Tuning a nanobody against a bacterial disulfide reductase

A tryptophan, the only one in the sequence, sits on a helix of this bacterial disulfide reductase, close to a pair of arginines. That protein was the target, and the binder was a nanobody of 121 residues. Nothing here was measured in a binding experiment: structures and outcomes alike came from a prediction model.

The target: MTRPVRILYCHCAYARVVPEKVKEEVLQKLSESGVAFDAVADLCEMSARRDPALQRIAEAGAVKIAACYPRAVRWLFSAGQAPLQEGVEVLNMRVESADSVVNSLLGEGSPQEVKS

The starting nanobody: QVQLVETGGGLVQPGGSLRLSCAASGFTFSESDMGWARQVPGKGLEWVSYIAPDGGALYQDSVKGRFTISRDNAKSTVYLQMNSLKPEDTAVYYCATPQGYSDGYYGELSWGQGTQVTVSS

Computed backbone of the complex, before any changes:
């Protein structure tokens, strides 16, 4: 498979700074899209425990992350000793609509079945 | 250049409260992310709290509801109000801010020298 973009969804289960309806709608739409993505319960908790998965996510390269504060997400990865690369895009579910977030996650990185 | 000085630590009984302060200088405080981390005896450094320039805050689950981070941009100071303290909160507490932050990228955090908090009966 030659997909260049990886999608990460953070549910923010413990931080609770993302509107409930927005994050649930984003998750639902991603699940219905047929596009592969990864989900985590809470990046804040992962950073606090220095979860090794942070390094695996950071090493994936050009990942798109749906989460809370973009600057806070970069901070959490750095505090977890797994700084994010420059090409990483963080989408702010606190202030964007679910449609806006999903459209950005699925933009140029969306699977194009007609190419097959 | 970047200086972060933590104060306000001390010895307190379980259930007590402390307020930590971090005086910052050498950078544009009002535009910077700030946070707190702690070094628990026998464990590594762990993140505690984060505050954005506009005041938006995050907490790790073990302190949520008990700790409150705040900032006073006019005084270039970040605070951590710690209530309902438990023996598990015993640690050296450090203030932090991004090092080399430019164009939305940063790799490492700058840390202060720390202040000891001891919760013991």
């Amino acid at each position: 498979m030659t997909r260049p973009v990886r999608i990460l969804y953070c549910h923010c289960a413990y931080a609770r700074v993302v509107p409930e309806k927005v994050k649930e709608e984003v998750l639902q739409k991603l699940s219905e899209s047929g596009v592969a993505f990864d989900a985590v319960a809470d990046l804040c908790e992962m950073s606090a425990r220095r979860d090794p998965a942070l390094q695996r996510i950071a090493e994936a390269g050009a990942v798109k992350i749906a989460a809370c504060y973009p600057r806070a997400v970069r901070w959490l990865f750095s505090a977890g000793q797994a700084p994010l690369q420059e090409g990483v895009e963080v989408l702010n579910m606190r202030v964007e609509s679910a449609d806006s977030v999903v459209n950005s996650l699925l933009g140029e990185g969306s699977p194009q079945e007609v190419k097959s | 250049q970047v200086q972060l000085v933590e104060t306000g630590g001390g010895l307190v009984q379980p259930g007590g409260s402390l307020r930590l302060s971090c005086a910052a200088s050498g950078f544009t405080f009002s535009e910077s992310d700030m946070g707190w981390a702690r070094q628990v005896p026998g464990k590594g450094l762990e993140w505690v709290s984060y505050i954005a320039p506009d005041g938006g805050a995050l907490y790790q689950d073990s302190v949520k509801g008990r700790f409150t981070i705040s900032r006073d941009n006019a005084k270039s100071t970040v605070y951590l109000q710690m209530n309902s303290l438990k023996p598990e909160d015993t640690a050296v507490y450090y203030c932090a801010t991004p090092q080399g932050y430019s164009d939305g990228y940063y790799g490492e955090l700058s840390w202060g020298q720390g202040t000891q908090v001891t919760v013991s009966s």

Numbering runs sequentially along each chain, with no antibody scheme, and all substitutions were in the nanobody. Each mutant was built on the best design so far, the reference, and replaced it only by doing better. The starting design had no reliable placement on the target, so its residues had no known contacts.

The first mutant, L109Y, exchanged a CDR3 leucine for a larger aromatic with a hydroxyl. The predicted outcome was a less stable complex. The placement remained uncertain, so no contact could explain the loss.

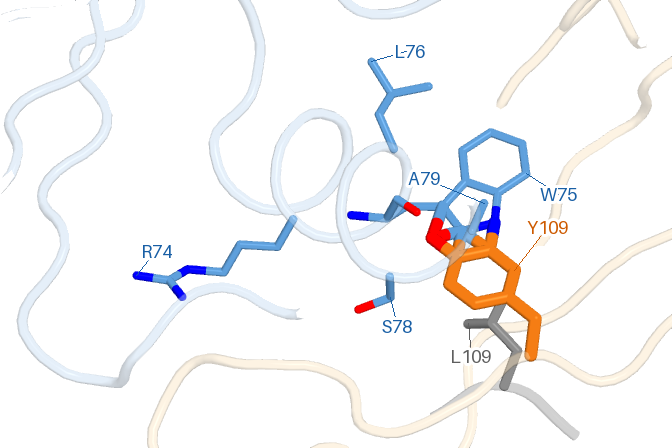
L109Y near target R74, W75, L76, S78 and A79, with the old side chain gray, the new one orange and target residues blue. Dashes in these pictures mark polar contacts in a single prediction; some don't hold up in repeat predictions, and the text doesn't count them.

G107S gave a CDR3 glycine a small polar side chain. The bottom line was poorer predicted binding, again without a dependable pose. Serine allows fewer backbone shapes than glycine, which may have mattered.

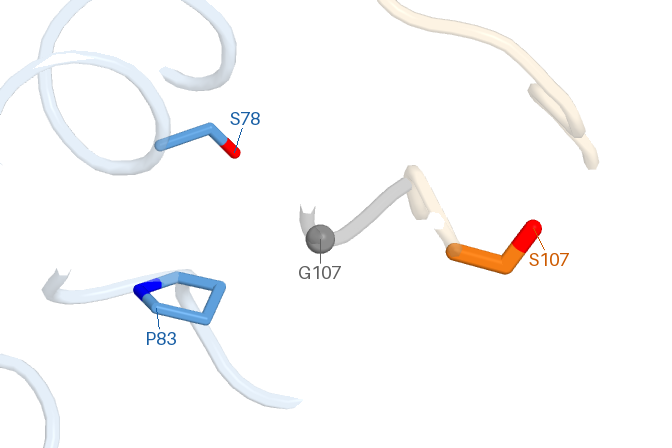
G107S with target S78 and P83.

S32L, Y50I and G107I put a branched hydrophobic residue into each of the three CDRs. Engineered into the reference, they were predicted to loosen binding. The added hydrophobic surface did not settle the nanobody anywhere.

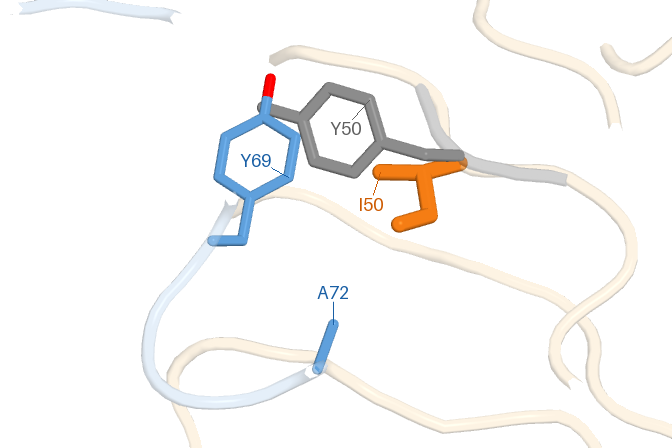
Y50I with target Y69 and A72, the old binder laid onto the new pose.

Next came E31I, Y50D and G107S, which removed a charge from CDR1, added one to CDR2 and revisited the CDR3 serine. With these, the modelled association seemed to deteriorate. No clear pose emerged, and since G107S had lost on its own, the effect of the other two was unknown.

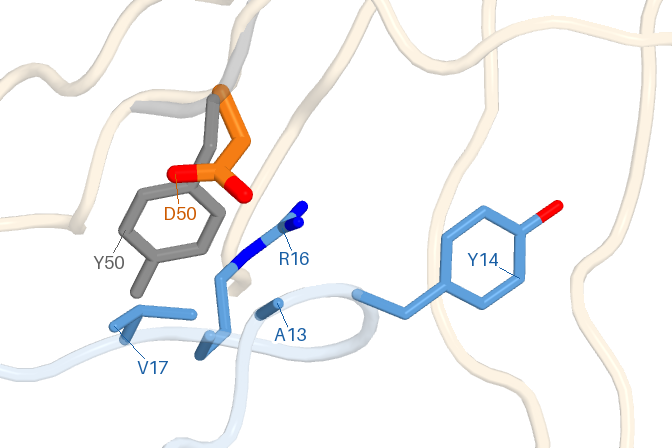
Y50D with target A13, Y14, R16 and V17, the old binder laid onto the new pose.

P98L, S102G and G107S all fell in CDR3, removing a rigid proline and moving a glycine along the loop. The computed outcome was a complex about as stable as before, still with no firm placement, and the reference stayed. P98L or S102G may have offset the cost of G107S.

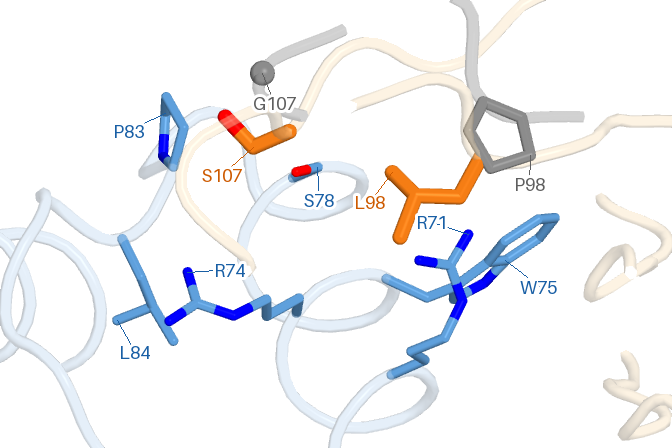
P98L and G107S with target R71, R74, W75, S78, P83 and L84.

G35E placed an acidic side chain at the end of CDR1, where there had been only a hydrogen. The prediction came down to weaker binding. There were no trustworthy contacts to read, though a glutamate needs both room and a polar partner, and may have lacked either.

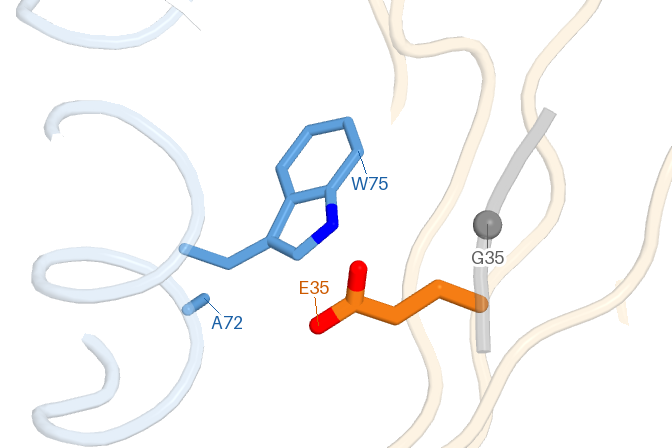
G35E with target A72 and W75.

L109F tried another ring in place of the CDR3 leucine, this one without a hydroxyl. Built into the reference, it loosened predicted binding and left the pose unresolved. Since tyrosine had also lost, size or shape seemed a likelier problem than polarity.

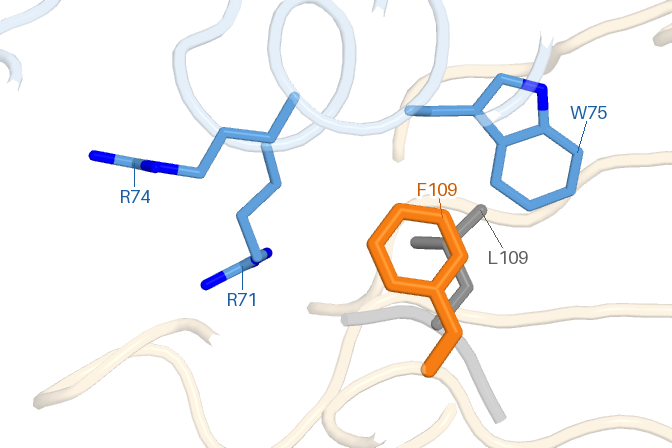
L109F with target R71, R74 and W75, the old binder laid onto the new pose.

L58Q swapped a CDR2 leucine for a polar residue of similar size. With it, the association seemed to worsen in the model. The placement stayed doubtful, so a need for hydrophobic surface here was only a guess.

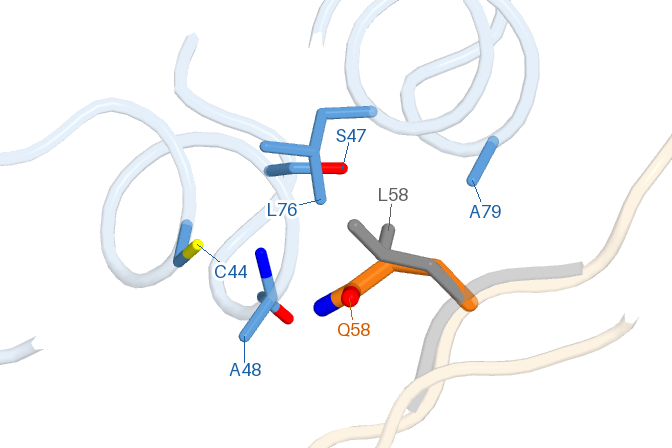
L58Q with target C44, S47, A48, L76 and A79, the old binder laid onto the new pose.

Y50P replaced the tyrosine at the start of CDR2 with proline. The result was a predicted destabilization, with no convincing pose. Proline fits poorly in a strand, but the earlier mutants with isoleucine or aspartate here had also lost, so the missing ring could have mattered too.

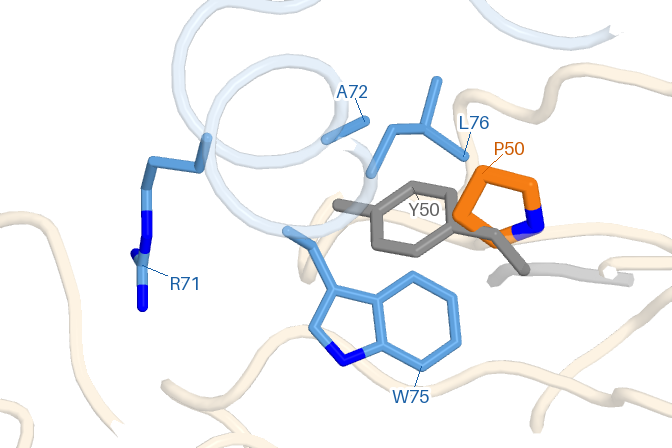
Y50P with target R71, A72, W75 and L76.

Y105F removed just the hydroxyl from a CDR3 tyrosine. On balance, predicted binding was essentially unaffected, and the substitution was not kept. The hydroxyl appeared to matter little in a design that still had no settled position.

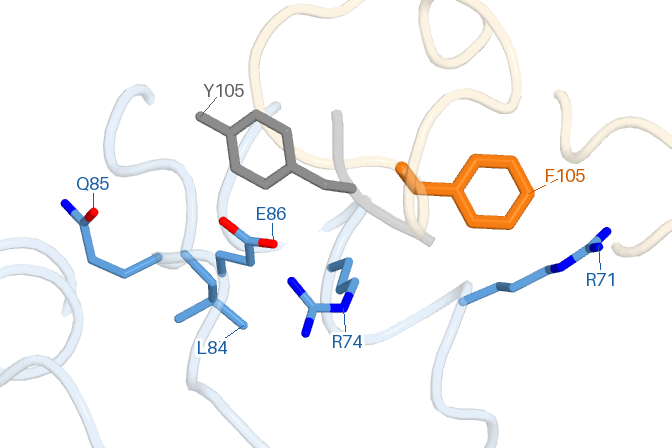
Y105F with target R71, R74, L84, Q85 and E86.

A57M lengthened a CDR2 alanine into a flexible hydrophobic side chain. Introduced into the starting design, it tightened predicted binding, and this mutant became the reference. The nanobody now had a readable pose, against the helix carrying target R71 and W75. M57 itself made no lasting contact with the target, so the contacts did not explain the gain, which may have come through the shape of CDR2.

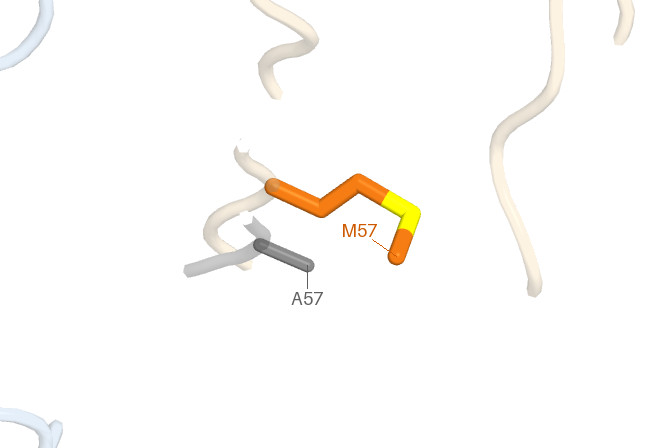
A57M, with no target residue close enough to be drawn.

P53Q, D54E and P98L were then tried together. In CDR2, P53 had rested against target R71 and D54 had no consistent partner, while P98 in CDR3 only grazed target W75. With these three, the modelled association seemed to weaken. The pose became uncertain again, possibly because P53 had been holding its loop against the arginine, although no mutant tested that alone.

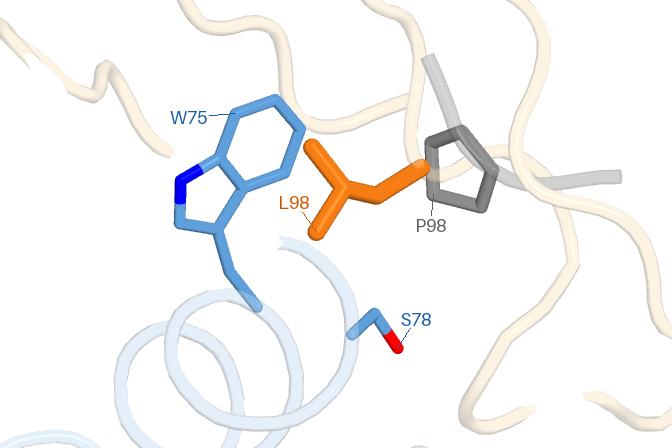
P98L with target W75 and S78, the mutant laid onto the earlier design's pose.

A96Y put a large ring at the base of CDR3, where the alanine had lightly touched target W75. The predicted outcome was a far less stable complex. No reliable pose survived. The alanine was already within reach of the tryptophan, so there was probably no room for tyrosine.

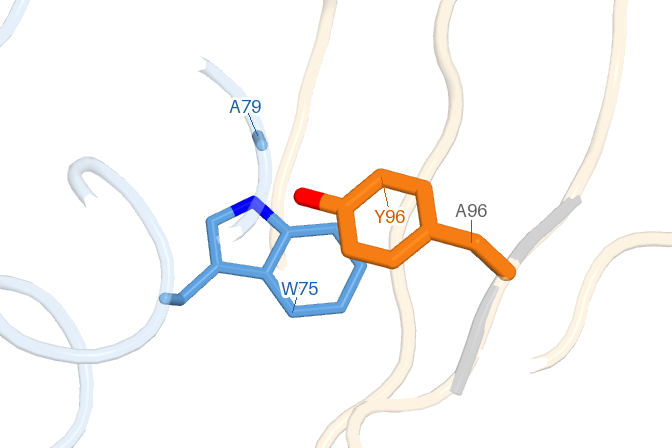
A96Y with target W75 and A79, the mutant laid onto the earlier design's pose.

The next mutant combined E31D, D54E and P98L. The backbone of E31 had hydrogen-bonded to target R71, D54 had no regular contact, and P98 brushed target W75. The bottom line was improved predicted binding, and all three were carried into a new reference.

D31 kept the backbone bond and E54 still had no steady partner, but L98 now packed against target W75 and S78. Further along CDR3, G104 and Y106 gained backbone-to-backbone hydrogen bonds with target E86 and L84 respectively. Y106 also packed against L84, while Y105 lost its packing on E86. Leucine plausibly covered the tryptophan better and let the loop settle, but credit could not go to one substitution. D54E and P98L had also been in the losing P53Q mutant, so keeping P53, gaining D31, or both made the difference.

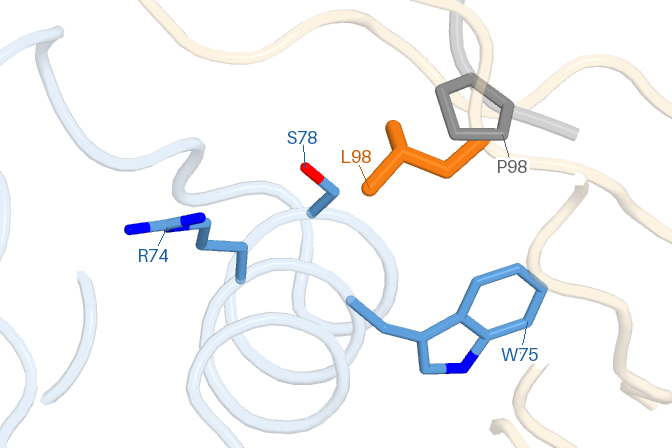
P98L with target R74, W75 and S78.

A52G removed a methyl group from CDR2, at a position with no persistent target contact. Engineered into the reference, it tightened predicted binding by a large margin and was kept. G52 had no steady contact either, so the reason was not evident at the interface. Glycine may have relieved crowding or allowed a better turn between Y50 and P53, which both lay against the target.

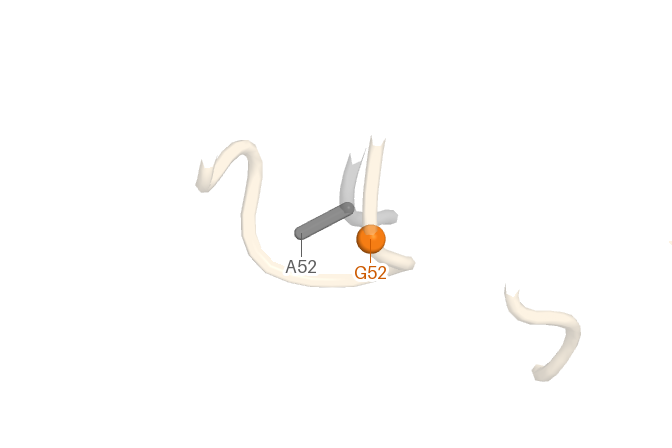
A52G, with no target residue close enough to be drawn.

D33E, P53E and Y106H changed one residue in each CDR. D33 had formed a salt bridge with target R71 and packed on R71 and W75, and P53 also leaned on R71. Y106 lay against target R74, L84, Q85 and E86, with its backbone bonded to L84. With these substitutions, the modelled association seemed to deteriorate sharply. The pose was no longer dependable. Extra negative charge near the arginine was evidently not enough, perhaps because the longer glutamates fitted badly or histidine covered less surface than tyrosine.

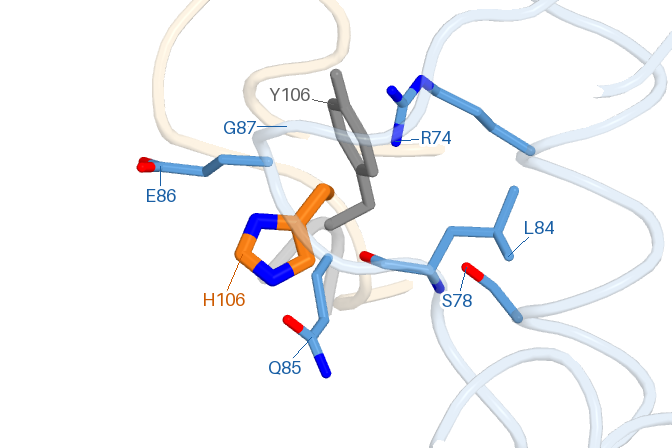
Y106H with target R74, S78, L84, Q85, E86 and G87.

D33I, P53I and T97R came next. They replaced the aspartate paired with target R71, the proline resting on it, and a threonine that just reached target W75. The computed outcome was a greatly destabilized complex. The nanobody moved to a different pose, with I33 against target F37, D38 and A39, I53 packing on D38 and bonding to it through the backbone, and R97 finding no stable partner. Losing the salt bridge while adding a positive charge near an arginine-bearing helix may have made the original site unattractive.

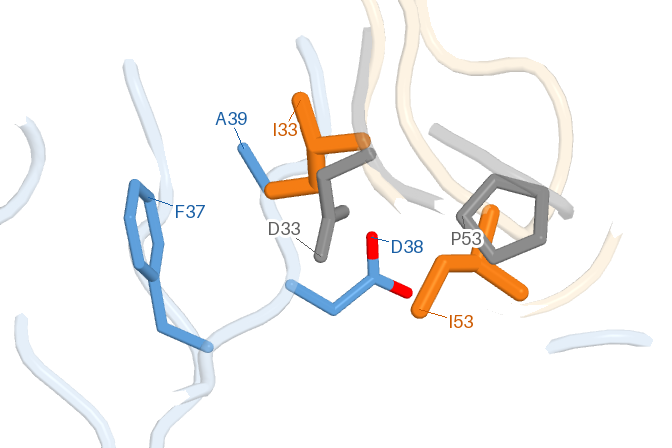
D33I and P53I with target F37, D38 and A39, the old binder laid onto the new pose.

Another mutant carried Y50Q, G56D and G107E. Y50 had packed on target A72 and W75, G56 skimmed target Y69, and the backbone of G107 hydrogen-bonded to target S78. The verdict was much poorer predicted binding. The placement became unreliable. Removing a ring from the tryptophan and putting charged side chains on two close-lying glycines could each have contributed.

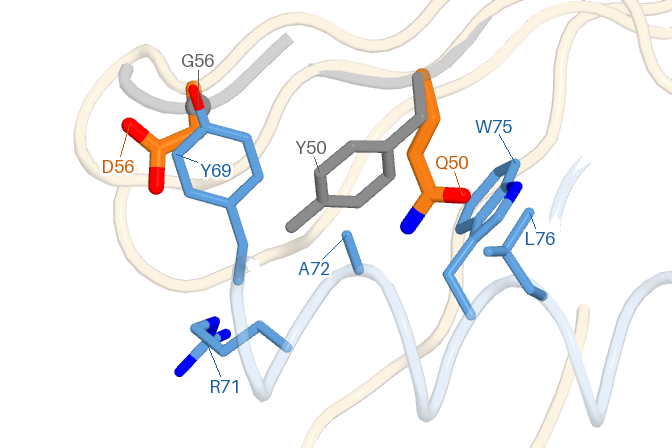
Y50Q and G56D with target Y69, R71, A72, W75 and L76, the mutant laid onto the earlier design's pose.

The best design overall was the A52G mutant, which also carried E31D, D54E, A57M and P98L. It had a confidently modelled interface and was predicted to bind far better than the start.

Its sequence: QVQLVETGGGLVQPGGSLRLSCAASGFTFSDSDMGWARQVPGKGLEWVSYIGPEGGMLYQDSVKGRFTISRDNAKSTVYLQMNSLKPEDTAVYYCATLQGYSDGYYGELSWGQGTQVTVSS

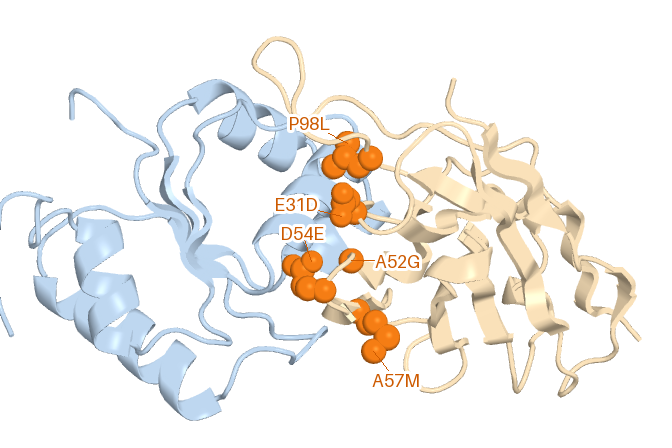
The final complex, with the target pale blue, the binder pale orange and side chains that differ from the start as orange spheres.

The predictions favored a binder that surrounded target W75 with well-fitted side chains: aromatic Y50, small A96, and leucines at 98 and 109. Target R71 was met by the short acid D33, the ring of P53 and the backbone of D31. Binder L58 covered a largely hydrophobic patch of target V17, C44, C68, Y69, A72 and L76. Framework W47 packed on target C44, S47, A48, L76 and A79, with L45, Q60, D61 and K64 extending the framework's contact.

The target's L84 to E86 loop offered backbone pairing for G104 and Y106, plus surface for the tyrosines at binder positions 101, 105 and 106. The model also preferred glycine at 107, beside target S78, and glycine at 52 and methionine at 57, although those two made no steady contact.

What the predictions disfavored was a bulky ring at 96 and, on the weaker evidence of designs without a reliable pose, rings at 109, glutamine at 58, glutamate at 35 and serine at 107. Every mutant that replaced D33, Y50 or P53 also lost, though usually with other substitutions alongside, so these residues looked worth keeping.